Q: Which surface does the nanobody cover on this target, a CBS-domain signal transduction protein from Halobacteriales?

Target: MSSAITVREIMTREFLGVSESDDLLETVELLLDEAADCAVVLRGRDPVGALDERDALSLLVGETDPAAATVTDAMDDGIVRVASNASLTAAAEAMAREEVDWLLVVEDEPVGVVSAYDIATASTIAPVAEEGTVSTATDPSPTYDTQGICEHCGTLTHDLVTVNGQSICANCREN

Starting nanobody: QVQLVESGGGLVQPGRSLRLSCAASGYKLRLTENAWYRQAPGKQRELVASIFVLGRTNYADSVKGRFTISRDNGKNTVYLQMNSLKPEDTAVYYCNVILPQYWGQGTQVTVSS

Backbone model:
């Protein structure tokens, strides 16, 4: 088999980078507008924390007035890092171990972010030419899997076929 | 391919103005802090001005009140308006994205009688 796909190949290079003193609601609006999984909180070039949807929701149920809050009030000061040449499996294991949904991708310095969604998407959509040869997923003849989620439409079904590394229900087979 | 392309430099007399532009391709400038740096011959590169995601700005003491950084997110371009130019402002000016770190090739500004 060819070499495994690395974090570098699937990461998001255009991450949202905000400051500790930024207004919380404006930052959340940016998260929504950019459809970003997280905002990295920077002090100069130093990543000092992160803010995601869960952090914003946690602040809403607490005692802090969101309209008066800054990024510092809601951010998580822990950032879990992964090397850009790490395998997707290693990244997923780090997410599970640290109980986070995304990682900061680093080389000599930060170069992107990778989310659980990015890994899930890449794991189910193999490169067309090469990655199609897993015992079930890569066979030119489609094979049927047990119950799972259709990656085209999102339906939970027993009738999944693996086509080019993607699990597709009978209704979506031709797409 | 991220590219930052500076323009607007040139030779001007003291007291005059220039507007530098930095057009970005392959990267959205609004996502992180952007900055202008400058480097005079034989000197270290120094920060001139920076603009943060939500629009807050920061300036070196030597340029406060004379220079203004701004960003047009629709054009994916960051600007440096340089007023009341002095011979001490002579340098190559560089556009910068702070993280991931990207640099332009620079544009020469020369302030001379």
């Amino acid at each position: 088999m060819s070499s495994a796909i690395t974090v570098r190949e699937i990461m998001t290079r255009e991450f949202l980078g905000v400051s500790e003193s930024d207004d919380l609601l404006e930052t959340v609006e940016l998260l929504l507008d950019e459809a970003a999984d997280c905002a990295v909180v920077l002090r100069g070039r130093d990543p000092v924390g992160a803010l995601d949807e869960r952090d914003a929701l946690s602040l809403l149920v607490g005692e802090t007035d969101p309209a008066a809050a800054t990024v510092t009030d809601a951010m998580d000061d822990g950032i879990v890092r992964v090397a850009s040449n790490a395998s997707l499996t290693a990244a997923a294991e780090a997410m599970a171990r640290e109980e986070v949904d995304w990682l900061l991708v680093v080389e000599d310095e930060p170069v992107g972010v990778v989310s659980a969604y990015d890994i899930a998407t890449a794991s189910t959509i193999a490169p067309v030419a090469e990655e199609g040869t897993v015992s079930t997923a890569t066979d030119p003849s489609p094979t049927y899997d047990t119950q799972g989620i259709c990656e085209h439409c999102g339906t939970l079904t027993h009738d999944l076929v693996t086509v080019n590394g993607q699990s597709i229900c009978a209704n979506c087979r031709e797409n | 391919q991220v590219q930052l392309v500076e323009s607007g430099g040139g030779l001007v007399q003291p007291g005059r103005s220039l507007r530098l532009s930095c057009a970005a391709s392959g990267y959205k400038l609004r996502l992180t802090e952007n900055a202008w740096y400058r480097q005079a011959p034989g000197k270290q590169r120094e920060l001139v001005a920076s603009i943060f995601v939500l629009g807050r700005t920061n300036y070196a003491d030597s340029v406060k009140g004379r220079f203004t950084i701004s960003r047009d997110n629709g054009k994916n371009t960051v600007y440096l308006q340089m007023n009341s130019l002095k011979p001490e402002d002579t340098a190559v000016y560089y556009c910068n994205v702070i993280l991931p770190q990207y640099w332009g090739q620079g544009t020469q500004v020369t302030v001379s009688s």

A: It covers strands and loops around the target's Phe15, Gly17 and Leu42, bordered by acidic Glu14, Asp22 and Glu34. Numbering is sequential along each chain, not by an antibody scheme. All structures and binding effects here are computed and would need experimental confirmation.

Q: Is a variant with Tyr27→Val, Leu54→Ile, Arg56→His and Leu99→Val a predicted downgrade from the start?

A: Yes, a large one. In CDR1, Val27 only grazes target Glu14, where tyrosine rested. In CDR2, Ile54 keeps its contacts, but His56 loses the hydrogen bond to target Ser19. In CDR3, Val99 falls short of target Glu109. The shorter side chains probably fit more loosely.

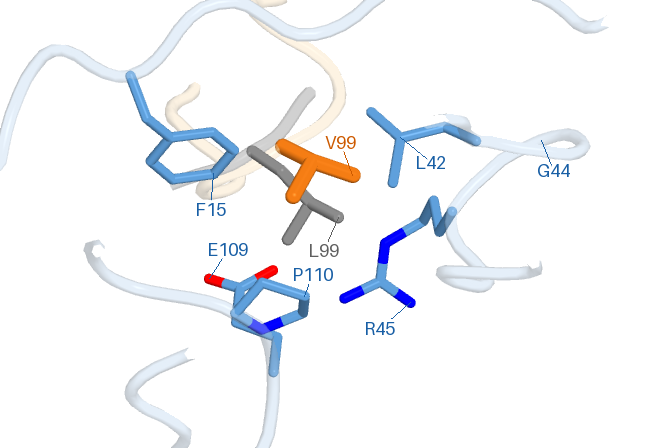
Leu99→Val near target Leu42, Arg45 and Pro110, with the old side chain gray, the new orange and target residues blue. These views use one predicted model apiece and draw its polar contacts as dashes; the text follows the consensus of the predictions, so the two can differ.

Q: Up, down or flat: predicted binding after Val53→Pro and Pro100→Leu?

A: Up. Pro53 in CDR2 settles against target Gly17, which valine only brushed. Leu100 in CDR3 keeps target Phe15 and adds Arg13 and Val111, plausibly burying more nonpolar surface. This becomes the parent sequence.

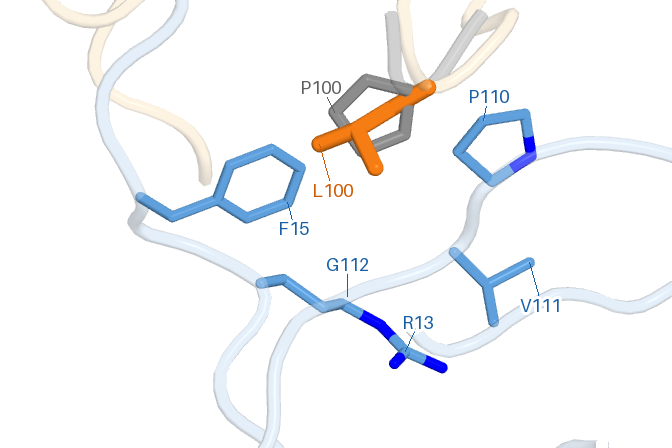
Pro100→Leu beside target Arg13, Phe15 and Val111.

Q: Do Tyr27→Trp, Lys28→Asn, Pro53→Ile and Leu54→Pro reduce predicted affinity?

A: Yes, sharply, and no reliable complex emerges. The parent's Pro53 meets target Gly17, and Leu54 lies against the helix carrying target Glu26, Thr27 and Leu30. Moving the proline may reshape CDR2, but the CDR1 substitutions could also be responsible.

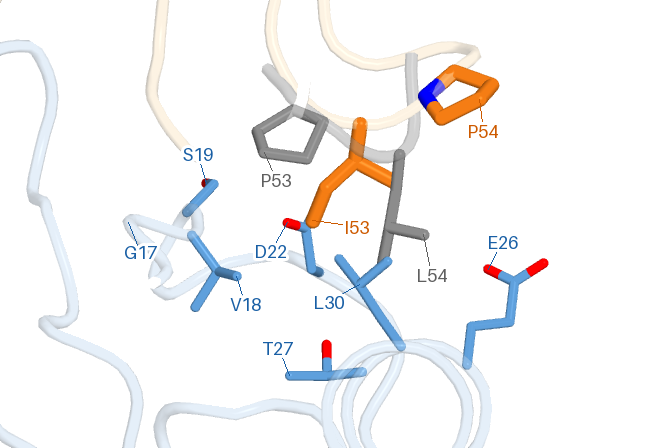
Leu54→Pro and Pro53→Ile laid onto the earlier pose, near target Gly17, Glu26 and Leu30.

Q: Should Thr32→Gln, Glu33→Ile, Phe52→Thr and Ile98→Val count as a predicted downgrade?

A: No, an upgrade, and the new parent sequence. Gln32 trades contact with target Gly17 for a hydrogen bond to the Phe15 backbone. Where glutamate made little contact, Ile33 bonds backbone to backbone with target Gly17 and covers Val18 and Ser19. Thr52 meets target Asp22, leaving the strand surface that phenylalanine covered, while Val98 stays against Arg45. The smaller residue 52 may make room for Ile33, though neither change is isolated.

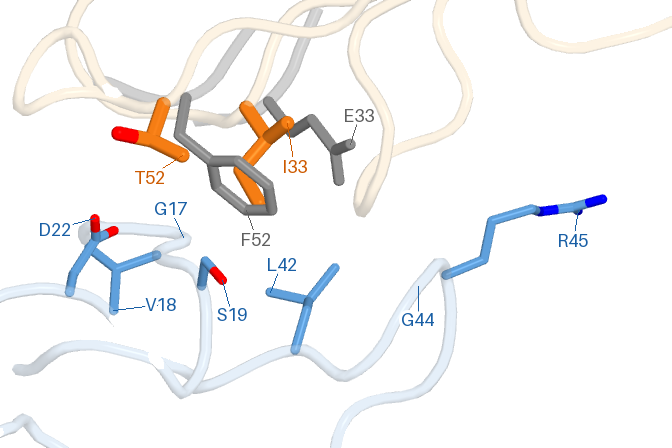
Phe52→Thr and Glu33→Ile near target Gly17, Val18, Ser19 and Asp22.

Q: Which way does predicted binding move with Leu31→Ile and Leu99→Phe?

A: Down. Ile31 retains leucine's contacts with target Glu14, Leu16, Gly17 and Glu34. Phe99 reaches further into the target's hydrophobic patch, adding Pro47 and Leu104, while binder Gln101 loses its hydrogen bond to target Arg45. The contacts alone do not clearly explain the drop.

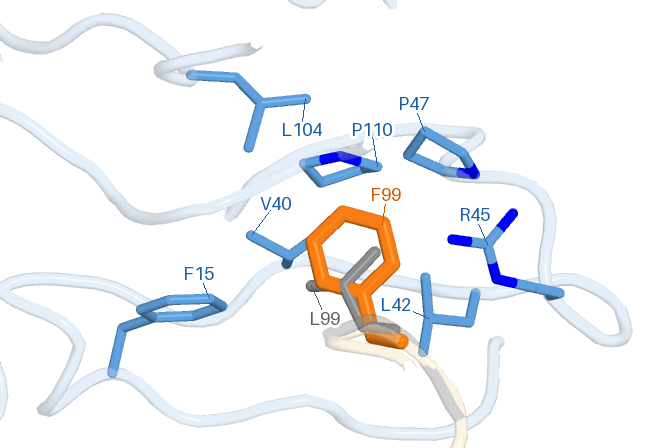
Leu99→Phe among target Phe15, Val40, Leu42 and Pro47.

Q: Is affinity expected to fall with Tyr27→Phe, Leu99→Ala, Leu100→Ala and Tyr102→Arg?

A: Yes, steeply. Phe27 lacks the hydroxyl and loses the bond to target Arg13's backbone, and Arg102 loses a hydrogen bond to that same residue. The alanines largely vacate the patch around target Phe15, Val40 and Val111, probably leaving greasy surface uncovered.

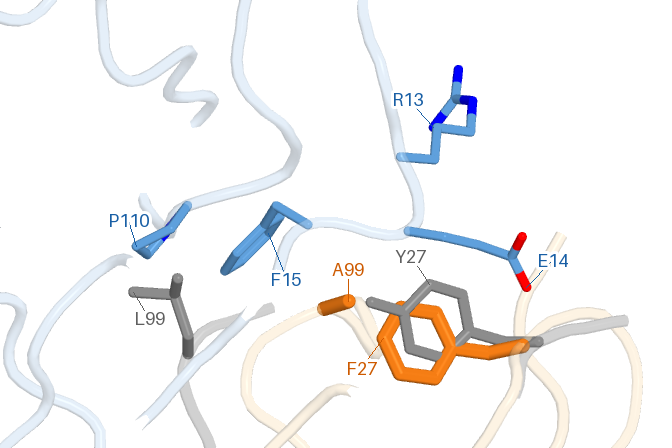
Leu99→Ala and Tyr27→Phe near target Arg13, Glu14 and Phe15, with the old binder laid onto the new pose.

Q: Are Leu31→Tyr, Ile33→Trp, Arg56→His and Leu100→Tyr a step down in the predictions?

A: Yes, a big one, with no dependable binding geometry. Large rings replace aliphatic side chains beside target Leu16, Val18 and Phe15, and may crowd them. Histidine, usually neutral, is also a poor replacement in Arg56's salt bridge with target Asp22.

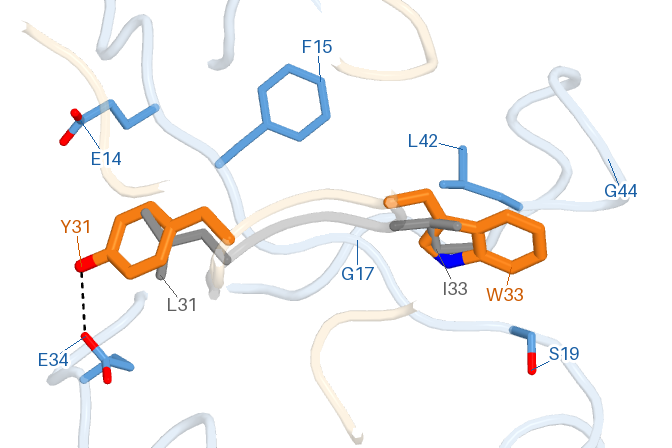
Leu31→Tyr and Ile33→Trp near target Glu14, Gly17, Ser19 and Glu34.

Q: Does modelled binding rise, fall or hold after Lys28→Thr and Leu54→Val?

A: It rises, and this becomes the parent sequence. Thr28 gives up a salt bridge to target Glu34 but hydrogen-bonds to Glu14 through both backbone and side chain. Neighbouring Tyr27 gains a bond to target Phe15's backbone. Val54 keeps target Asp22 and Glu26 while releasing Thr27 and Leu30. Better anchoring of CDR1 may outweigh the losses, which include Ile33's backbone bond to target Gly17.

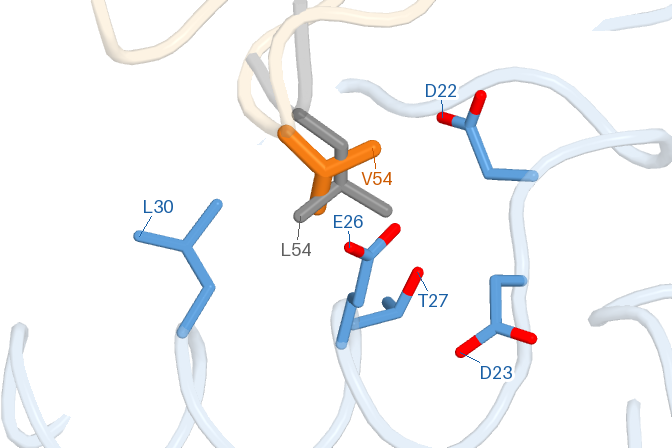
Leu54→Val near target Asp22, Glu26, Thr27 and Leu30.

Q: Do Tyr27→Ile and Leu99→Trp lower predicted affinity?

A: Yes, greatly. Ile27 loses the hydrogen bonds to the backbone of target Arg13 and Phe15. Trp99 adds target Leu104, but binder Leu100 slips off target Val111, suggesting that the bigger ring displaces its neighbour.

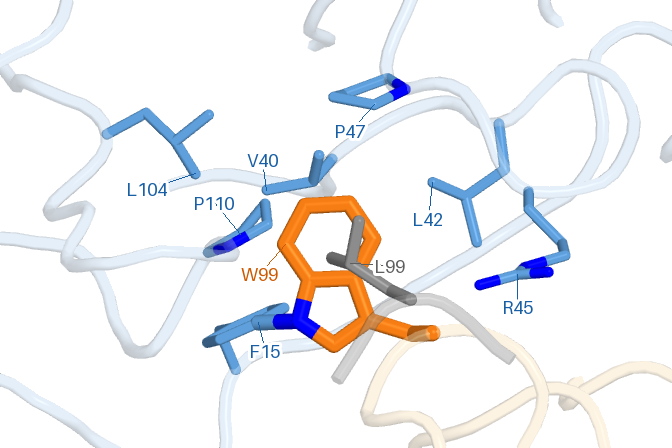
Leu99→Trp among target Phe15, Leu42, Leu104 and Pro110.

Q: Is the variant with Gly26→Ala and Val98→Gly a predicted downgrade?

A: Yes, a severe one. Binder residue 26 only skims target Glu14 either way. Gly98 loses valine's packing against target Leu42 and Arg45 and may make CDR3 floppier, so it is the likelier cause.

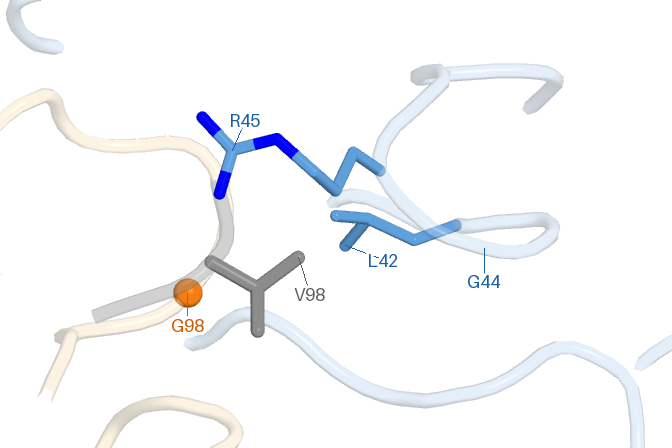
Val98→Gly beside target Leu42, Gly44 and Arg45.

Q: Up, down or flat in the predictions: Thr28→Trp, Ile33→Arg, Thr52→Val and Pro53→Phe?

A: Far down, with no trustworthy placement of the binder. The threonine hydroxyls that suit target Glu14 and Asp22 disappear. Arginine brings charge to where Ile33 covered target Val18 and Leu42, and phenylalanine may be too bulky beside target Gly17.

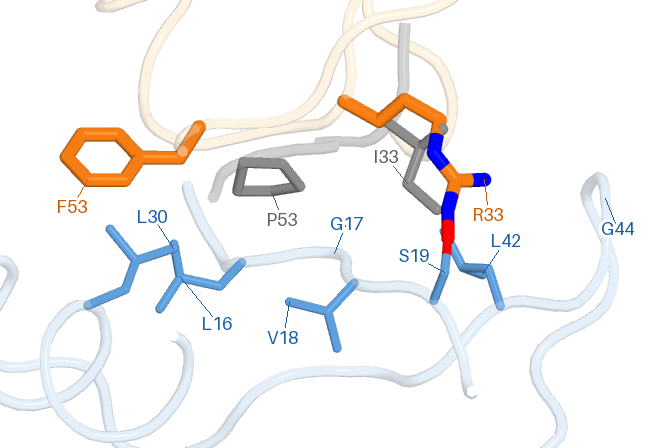
Ile33→Arg and Pro53→Phe near target Gly17, Val18 and Leu42.

Q: Do Leu99→Phe and Leu100→Phe weaken predicted binding?

A: Yes, they weaken it. Phe99 adds target Leu104, and Phe100 exchanges target Pro110 for Arg13. Meanwhile, binder Tyr27 loses its bond to target Phe15, and Thr28 its backbone bond to Glu14. The rings may nudge CDR1 out of place.

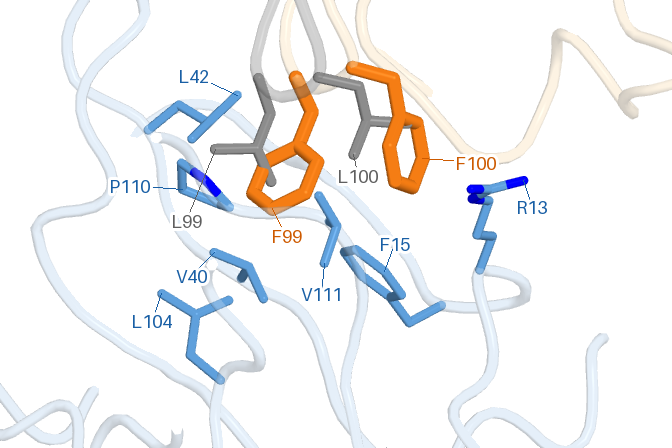
Leu99→Phe and Leu100→Phe around target Phe15, Pro110 and Val111.

Q: Would Leu31→His, Ile33→Gln, Val54→Tyr and Gln101→Tyr be an expected downgrade?

A: Yes, a major one, and the modelled pose is uncertain. Polar groups replace the hydrophobic side chains covering target Leu16 and Val18, while tyrosines add bulk beside target Glu26 and Glu109. Any of these could contribute.

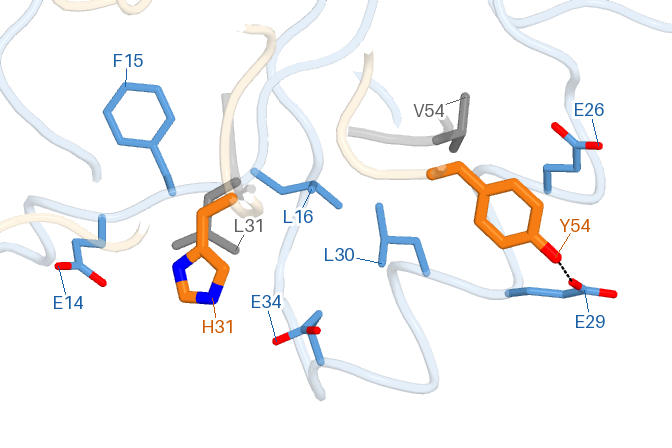
Leu31→His and Val54→Tyr near target Leu16, Glu26 and Glu34.

Q: Where does predicted binding go after Leu31→Ala, Ile33→Val, Pro53→Gln and Val98→Tyr?

A: Far down, without a credible complex. Ala31 and Val33 offer less surface to target Leu16 and Val18. Gln53 and Tyr98 may overfill the spaces beside target Gly17 and Leu42.

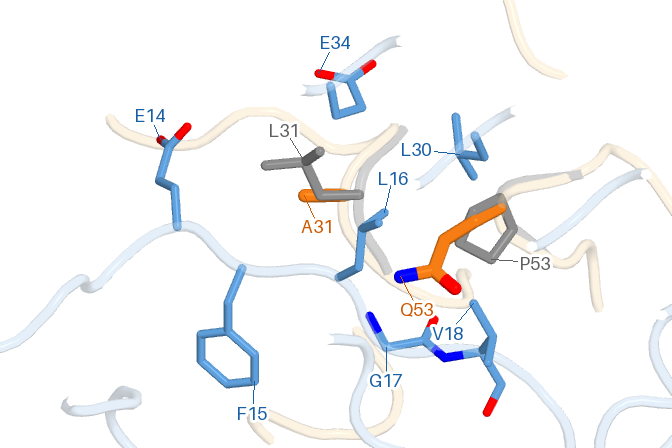
Pro53→Gln and Leu31→Ala laid onto the earlier pose, near target Leu16, Gly17 and Val18.

Q: Do Thr28→Lys, Ile33→Pro, Pro53→Val and Gln101→Asp reduce computed affinity?

A: Yes, substantially. Lys28 keeps only the backbone bond to target Glu14. Pro33 lets go of target Val18 and Ser19, and Val53 leaves Gly17 for Leu30. Asp101 gains a salt bridge with target Arg45 but sits near Glu109, whose like charge probably offsets it.

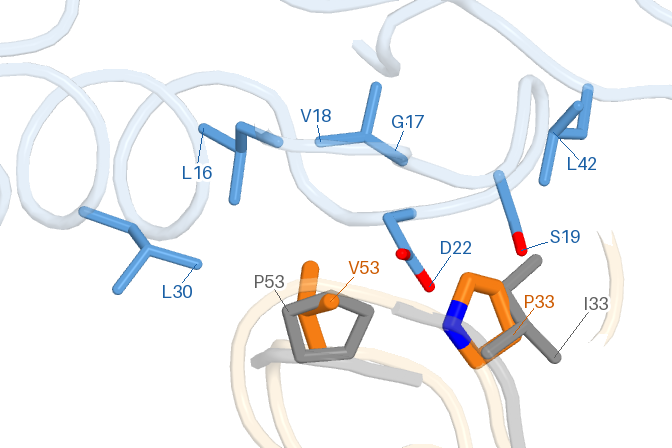
Pro53→Val and Ile33→Pro near target Gly17, Val18, Ser19 and Leu42.

Q: Which design comes out best overall?

A: The one carrying Lys28→Thr, Thr32→Gln, Glu33→Ile, Phe52→Thr, Val53→Pro, Leu54→Val, Ile98→Val and Pro100→Leu. It is predicted to bind far better than the start, with a confidently modelled interface.

Final nanobody: QVQLVESGGGLVQPGRSLRLSCAASGYTLRLQINAWYRQAPGKQRELVASITPVGRTNYADSVKGRFTISRDNGKNTVYLQMNSLKPEDTAVYYCNVVLLQYWGQGTQVTVSS

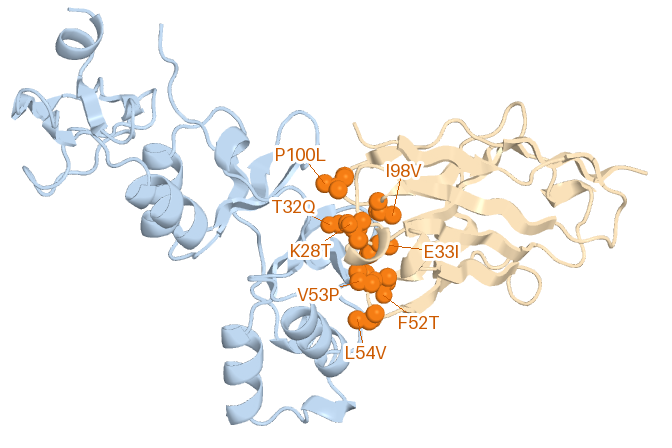
The final complex, with the target pale blue, the binder pale orange and side chains differing from the start as orange spheres.

Q: What does this target want from a binder?

A: The predictions favor hydrogen bonding at the edges and moderately sized hydrophobic side chains in the middle, though every variant combines substitutions, so individual preferences are inferred. Binder Tyr27, Thr28 and Gln32 bond to the target's Arg13–Phe15 loop. Arg30 pairs with target Glu34, and Thr52 bonds to Asp22, with Val54 and Arg56 alongside. Leu31, Ile33 and compact Pro53 cover the target from Leu16 to Ser19, while Val98, Leu99 and Leu100 fill the patch around target Phe15, Leu42 and Pro110.

The predictions disfavor losing Tyr27, putting polar or bulky residues at binder positions 31, 33 and 53, trimming 98–100 to glycine or alanine, and placing aromatic rings at 99 or 100, even when those touch more of the target.